Minibinder mutations against a NUDIX domain-containing protein from Bacillales

Target sequence: MSNYIQTLRNLIGNQTLLTVGCGAIIEDDKGRILLQQRTDHSEWGIPGGLLELGETFEETVKREVCEETGLTLEDLNLFGIYSGKNGFAEYENGDKVYSVQVIFFTKNSLGI

Starting binder, 82 residues: MKKFEYRSIDAKSPEDVIEALEKLSEELKERGDDSTENVWIMVNIKEDDSEKRKNFLKILFKKLIEKFGNFFGFFLFLISSN

Folding the sequences together gives this model.
């Protein structure tokens, strides 16, 4: 299981995969929200990652946010579910995905 | 270890957030830093009413989706991990 996406790629090559992405809008105790950008891209968004086999959406968000930020999230509330063309990505190696995006809202003291 | 670049902006509208993000994107491109480190920004929503804050976030998130599309960084992390 440790690499479900890699297993699918070995079977289907560069064909488009349908995936589920999970992320969180994190508000701190001062009412601020956290956004991120990777420095090699001009895209802005929220922390998150892909659903793995056997996980709930909440488990995915907690795992990915902890990996990315060190934050331990609690009390996730569904903010919205998004689909369509904005979930498409093609990587440099030719791999293609479409993600359904499941977004939560939560509060966390960021200590900033 | 992850590198954080903390920035804070005050925003009275979702449009203010989008404008600030575009300006920061240009600044980051000019520095030429192409590491995989994330840049973090805290957005201070200048609205105290809880219902108006929720509406701000809904409008902002719609604009983020329309403007930036793939707004998770997770695709790059998964490929890099393998």
């Amino acid at each position: 299981m440790s690499n479900y996406i890699q297993t699918l790629r070995n079977l289907i090559g560069n064909q488009t995969l349908l995936t589920v992405g999970c992320g969180a809008i994190i508000e701190d105790d001062k009412g601020r929200i956290l956004l991120q950008q990777r420095t090699d891209h001009s895209e802005w968004g929220i922390p998150g990652g892909l659903l793995e086999l056997g996980e709930t959406f909440e488990e995915t968000v907690k795992r990915e946010v902890c990996e990315e930020t060190g934050l331990t999230l609690e009390d996730l509330n569904l903010f919205g579910i998004y689909s369509g063309k904005n979930g498409f990505a093609e990587y440099e190696n030719g791999d293609k995905v479409y993600s359904v995006q499941v977004i939560f809202f939560t509060k966390n003291s960021l200590g900033i | 270890m992850k590198k954080f670049e903390y920035r804070s902006i005050d925003a009275k509208s979702p449009e203010d957030v989008i404008e600030a993000l575009e300006k920061l994107s240009e600044e980051l491109k000019e520095r030429g830093d192409d590491s995989t480190e994330n840049v973090w920004i805290m957005v201070n929503i200048k609205e105290d009413d809880s219902e108006k804050r929720k509406n701000f976030l809904k409008i902002l998130f719609k604009k983020l989706i329309e403007k930036f599309g793939n707004f998770f960084g997770f695709f790059l992390f998964l490929i890099s991990s393998n």

The site on this NUDIX protein combined a strand edge with a broad hydrophobic surface. The binder's second strand, from Val39 to Val43, paired with the backbone of target Ile33, Leu35 and Gln37. Its first helix lay against target Trp44, while its second helix and the following loop covered target Ile25, Ile46, Phe79, Tyr82 and Ile103. All structures and outcomes here are model predictions, and none has been checked by experiment.

Each mutant was made from the running best, initially the starting binder, and compared with it. Mutated residues always belong to the binder.

1. The first mutant was p.Phe4Tyr + p.Val39Ser. Phe4 had rested on target Thr69, and Val39 had formed a backbone hydrogen bond with target Gln37. The pair was predicted to be harmless, but offered no gain and was not kept. Tyr4 only grazed Thr69, while Ser39 preserved the bond to Gln37. Strand pairing uses main-chain atoms, which probably explains the tolerance at position 39.

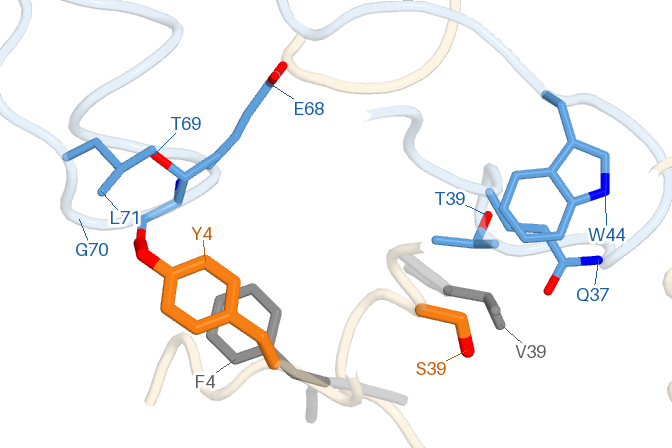
The mutations p.Phe4Tyr + p.Val39Ser near target Gln37, Trp44 and Thr69, with old side chains gray, new ones orange and target residues blue. These views use one predicted model apiece and draw its polar contacts as dashes; some don't hold up in repeat predictions, and the text doesn't count them.

2. In p.Phe4His + p.Leu78Met, Phe4 was replaced again, along with a leucine that had no stable contact with the target. The modelled interaction stayed about the same, as did the running best. His4 lost the contact with target Thr69, and Met78 reached target Tyr91. Taken with the previous mutant, this suggested that the ring at position 4 contributed little.

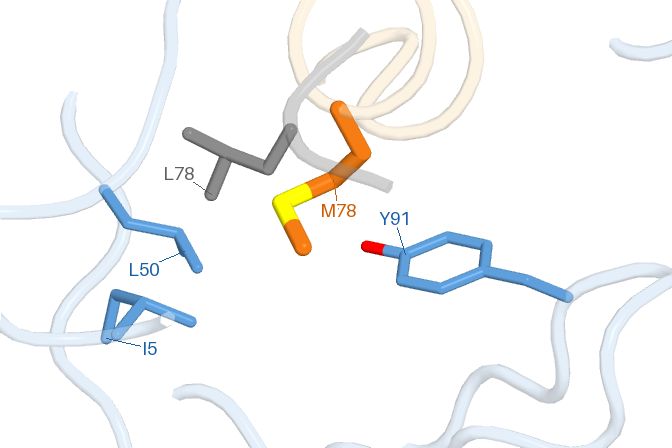
The p.Leu78Met mutation with target Ile5, Leu50 and Tyr91.

3. Next came p.Lys2Ile + p.Phe74Glu. Lys2 had hydrogen-bonded to the backbone of target Glu67 and leaned on Glu68, and Phe74 had lain against target Leu50. Predicted binding hardly moved, and the mutant was set aside. Ile2 sat against target Glu68 and Thr69 without the hydrogen bond, while Glu74 brushed target Glu68 and Tyr91. Neither original contact appeared essential.

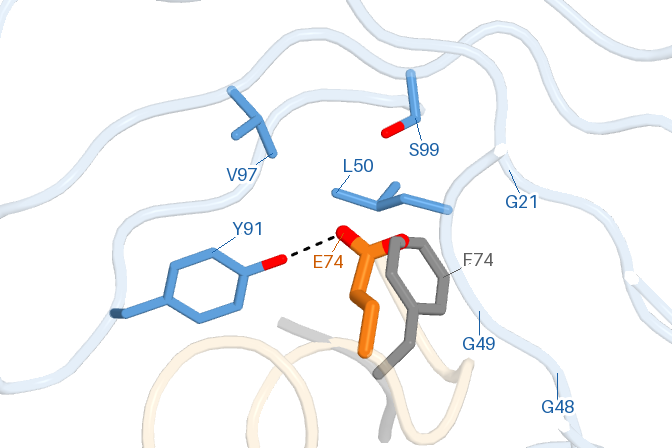
The p.Phe74Glu mutation near target Leu50, Tyr91 and Val97.

4. The single mutation p.Leu76Ser replaced a third-helix leucine that had touched target Tyr91. It was predicted to be harmless and was not carried forward. Ser76 made no lasting contact, so this hydrophobic pairing probably added little.

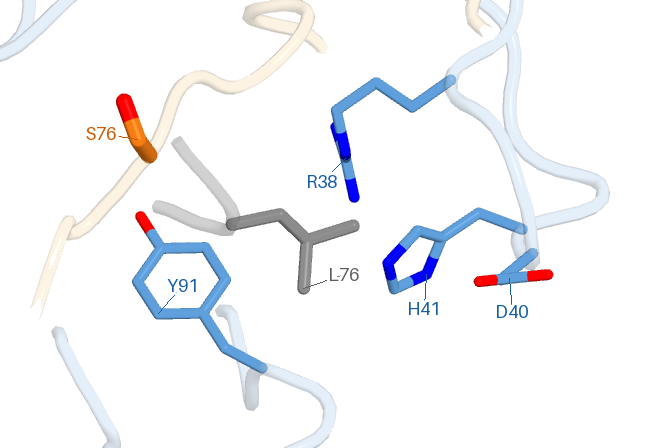
The p.Leu76Ser mutation with target Arg38, His41 and Tyr91.

5. The mutant p.Glu37Leu + p.Ile79Leu altered two loop residues: Glu37 had skimmed target Thr39, and Ile79 had no regular partner. The modelled interaction was essentially unchanged, leaving the starting binder in place. Leu37 lightly met target Gln37, Arg38 and Thr39, and Leu79 grazed target Asn93. Neither leucine seemed buried enough to matter.

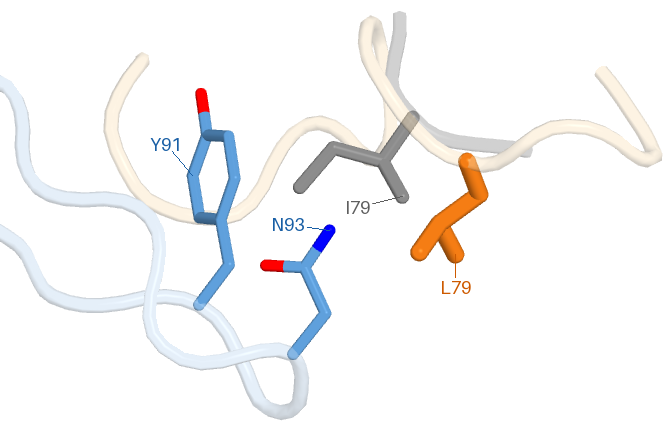
The p.Ile79Leu mutation beside target Tyr91 and Asn93.

6. Two first-helix residues were enlarged in p.Val17Leu + p.Leu21Phe. Val17 had just reached target Leu35, whereas Leu21 had packed against Leu35 and Trp44 and hydrogen-bonded to Trp44 through its backbone. The modelled interaction got weaker, and the pair was discarded. Leu17 made no stable contact, and Phe21 kept the packing but lost the hydrogen bond. The binder shifted, separating its Met42 from target Leu110 and its Asn44 from target Arg32. Extra bulk may have displaced the neighbouring strand, although neither mutation could be blamed alone.

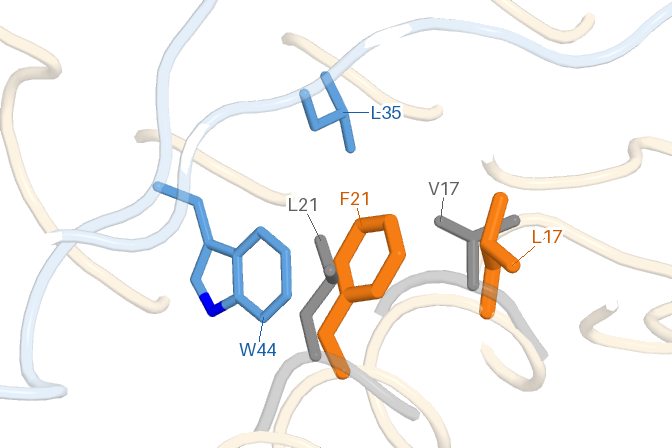
The mutations p.Val17Leu + p.Leu21Phe with target Leu35 and Trp44.

7. In p.Val39Ile + p.Phe75Leu, the old valine had paired with target Gln37, and the phenylalanine had lain on target Leu50 and Tyr91. With no real change in predicted binding, the running best stood. Ile39 held the backbone bond and added contact with target Thr39, while Leu75 had no steady partner. Another third-helix contact thus looked dispensable.

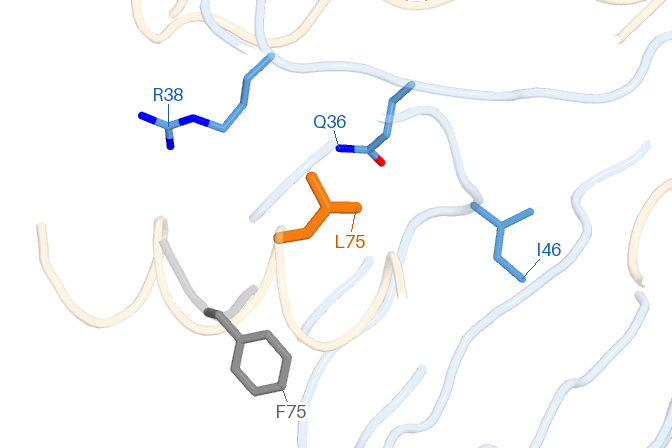
The p.Phe75Leu mutation near target Gln36, Arg38 and Ile46, with the old binder superimposed on the new pose.

8. The mutant p.Glu37His + p.Val43Met combined the loop glutamate near target Thr39 with a strand valine that had bonded to the backbone of target Ile33 and packed against Ile33 and Leu35. The combination was predicted to be harmless and was not retained. Met43 still touched Ile33 but lost the backbone bond. The binder moved so that His37 paired with target Gln37, and its Val39 with target Leu35. The strand had apparently slipped in register, with the new pairing perhaps compensating for the old.

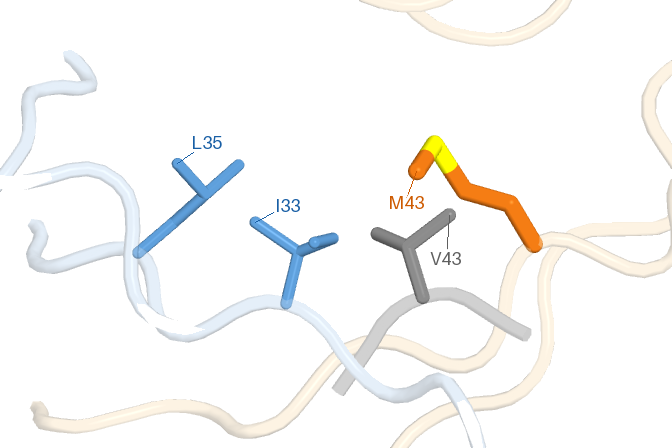
The p.Val43Met mutation with target Ile33 and Leu35.

9. Two aromatic residues changed in p.Tyr6Trp + p.Phe77Glu. Tyr6 had hydrogen-bonded to target Arg32 and touched Ile112, and Phe77 had rested on target Arg38. The modelled interaction was neither stronger nor weaker to any useful degree, so neither mutation was kept. Trp6 lay against target Leu34 and Ile112, possibly trading a polar contact for a hydrophobic one. Glu77 formed no salt bridge with Arg38, nor any other stable contact.

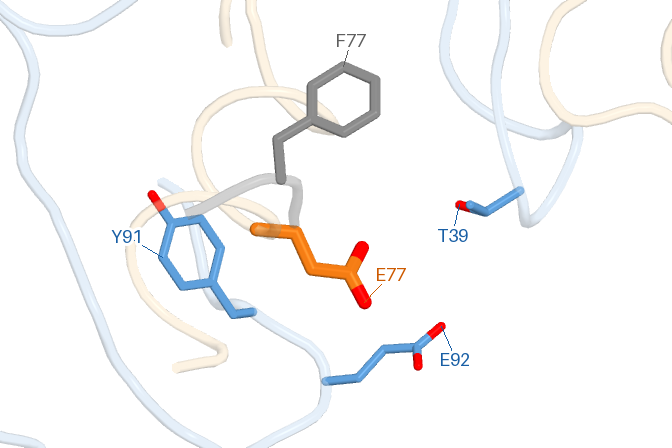
The p.Phe77Glu mutation near target Thr39, Tyr91 and Glu92, with the old binder overlaid on the new pose.

10. In p.Ser25Gln + p.Leu64Asp, Ser25 had hydrogen-bonded to target Gln37 and Trp44, while Leu64 had only brushed target Leu35. This pair was predicted to be harmful and was dropped. Gln25 lay against target Ser42 without those bonds, and Asp64 grazed Trp44. Binder Phe68 also left Trp44, and binder Phe71 left target Gly45 and Ile46. Glutamine may have been too long for the serine's bonding geometry, or aspartate may have put charge in hydrophobic surroundings; the mutant could not separate these explanations.

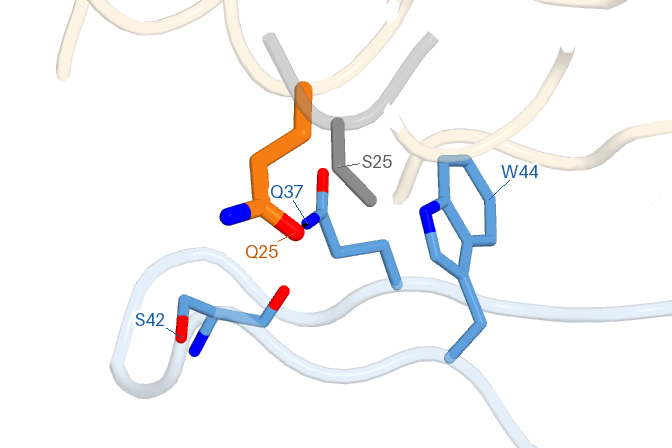
The p.Ser25Gln mutation with target Gln37, Ser42 and Trp44.

11. The next mutant was p.Asn38Arg + p.Phe68Tyr. Binder Asn38 had lightly touched target Gln36, Gln37 and Arg38, and Phe68 had packed against target Glu43 and Trp44. The modelled interaction got stronger, making this the running best. The new arginine hydrogen-bonded to Gln36, despite lying near the like charge of the target's own Arg38, and Tyr68 kept the old ring's partners. Arginine's longer reach may have helped, or tyrosine may have suited the partly polar surface better, but neither was tried alone.

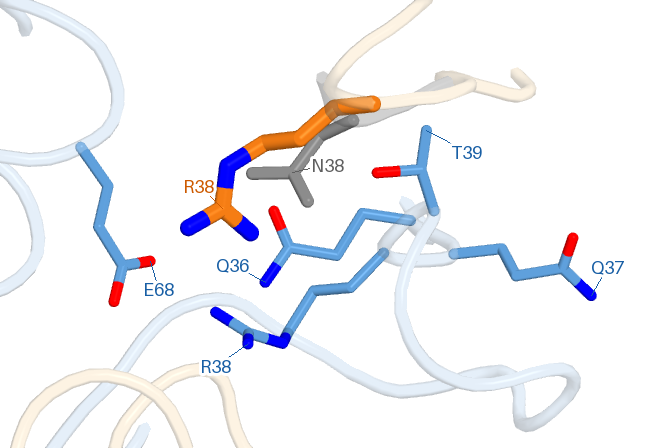
The p.Asn38Arg mutation with target Gln36, Gln37, Arg38 and Glu68.

12. On that background, p.Lys54Tyr replaced a second-helix lysine with no persistent target contact. Predicted binding remained level, and the lysine stayed. Tyr54 reached target Phe79, already covered by binder Leu57 and Lys58 in the starting design, so another ring there may have been redundant.

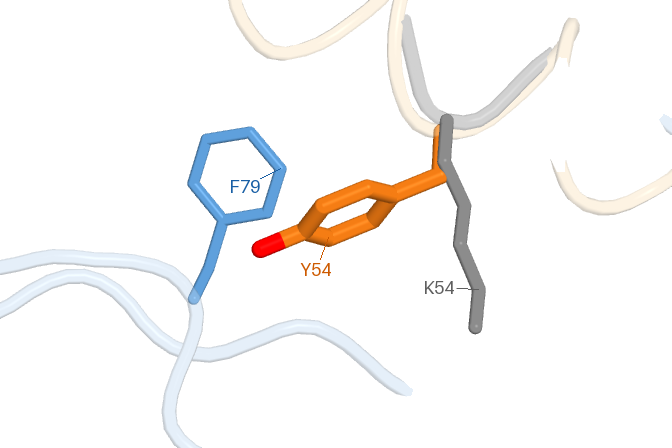
The p.Lys54Tyr mutation beside target Phe79.

13. The mutation p.Phe61Tyr added a hydroxyl to a ring that, in the running best, had sat among target Ile25, Leu35, Ile46 and Phe79. It was predicted to be helpful and was carried forward. The binder shifted, and Tyr61 packed against target Ile46, Tyr82 and Ile103 while hydrogen-bonding to Gln101. Binder Leu57 picked up target Ile25, although binder Leu21 lost its contact with Leu35 and its bond to Trp44. The gain belonged to this one mutation, probably because its hydroxyl found a polar partner while its ring stayed in hydrophobic surroundings.

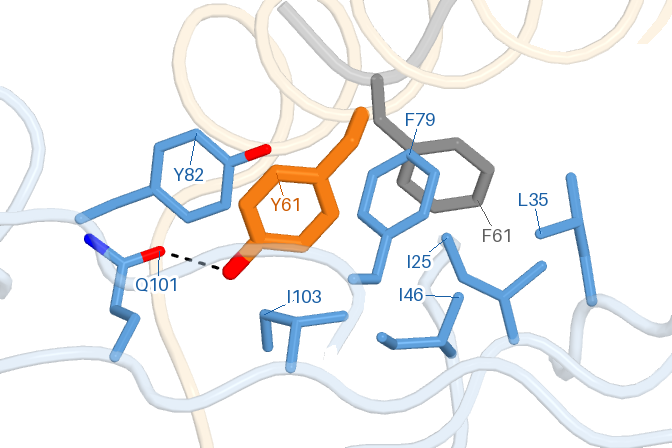
The p.Phe61Tyr mutation among target Ile46, Phe79, Tyr82, Gln101 and Ile103.

14. In p.Leu24Arg + p.Glu37Arg, Leu24 had lain on target Trp44, and Glu37 had grazed target Gln37. A stronger modelled interaction made this mutant the running best. Arg24 stayed on Trp44, while Arg37 had no stable partner. Binder Leu21 regained its contact with target Leu35 and its bond to Trp44, and binder Ser8 bonded to target Arg32. Arginine can stack favorably on tryptophan, and added positive charge might suit this acidic target. Both were only inferences, since the mutations came together.

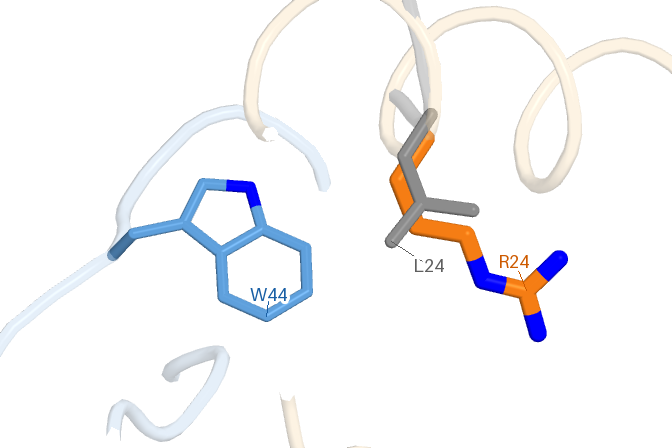
The p.Leu24Arg mutation against target Trp44.

15. The loop mutant p.Ser35Pro + p.Thr36Asp replaced a serine that had skimmed target Thr39 and a threonine that then had no steady contact. It was predicted to be harmless, and the running best was retained. Neither new residue engaged the target, which probably explained the small effect.

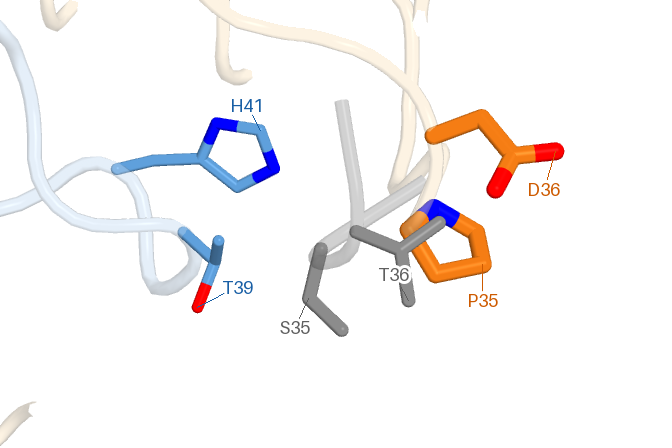
The mutations p.Ser35Pro + p.Thr36Asp near target Thr39 and His41.

16. The mutation p.Phe74Glu returned alone, at a stage when Phe74 no longer held a stable target contact. The modelled interaction was little changed, and it was not adopted. Glu74 merely brushed target Thr39, consistent with the third mutant's suggestion that this position lay outside the core interface.

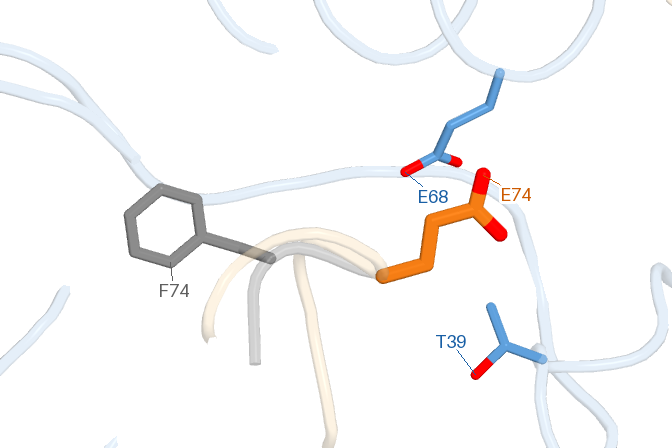
The p.Phe74Glu mutation near target Thr39 and Glu68, with the old binder superimposed on the new pose.

17. In p.Phe71Pro, the original loop residue had packed against target Arg38, Gly45 and Ile46. The mutation was predicted to be harmless, with no gain to carry forward. Pro71 made only glancing contact with target Arg38, Ile46 and Gln101, while binder Asn70 gained a backbone hydrogen bond to that arginine. The contacts did not clearly explain why losing the ring cost so little.

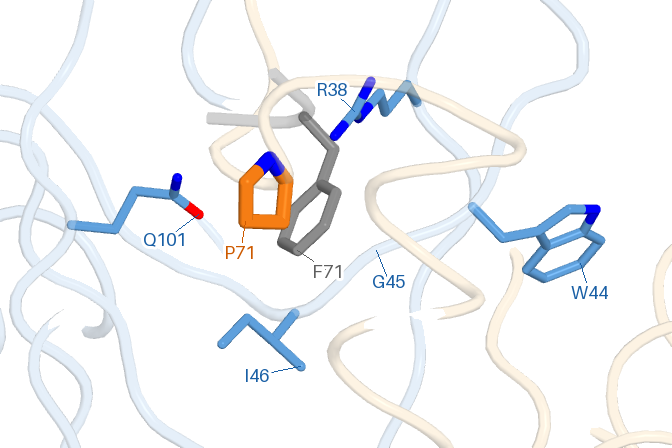
The p.Phe71Pro mutation with target Arg38, Gly45, Ile46 and Gln101.

The best design overall was the fourteenth mutant, carrying p.Leu24Arg + p.Glu37Arg + p.Asn38Arg + p.Phe61Tyr + p.Phe68Tyr. Its modelled interaction was far stronger than that of the starting binder, and its interface was predicted with confidence.

Final binder: MKKFEYRSIDAKSPEDVIEALEKRSEELKERGDDSTRRVWIMVNIKEDDSEKRKNFLKILYKKLIEKYGNFFGFFLFLISSN

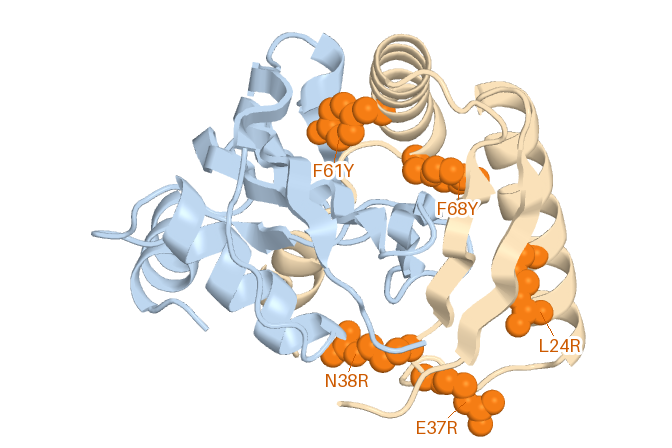
The final complex, with the target pale blue, the binder pale orange and side chains that differ from the start as orange spheres.

The predictions favored a binder that paired a strand with target Ile33, Leu35 and Gln37, with hydrophobic Trp40 and Met42 covering target Leu34 and Ile112. Binder Leu57 filled the patch around target Ile25 and Phe79, Phe72 lay over target Gly21 to Gly23, and Arg53 formed a salt bridge with target Glu27; these residues were never varied. The clearest preference was for tyrosine at binder position 61, packing on hydrophobic residues while bonding to target Gln101. Around target Trp44, the favored binder had leucine at 21, arginine at 24, a small hydrogen-bonding serine at 25 and tyrosine at 68. Binder Arg38 ended up bonded to the backbone of target Glu68, though all the arginines introduced, like Tyr68, were supported only by paired mutations. Changes at the binder's N-terminus and third helix offered little. The combinations predicted to be worth avoiding were added bulk at positions 17 and 21, and a longer side chain at 25 together with an acidic one at 64.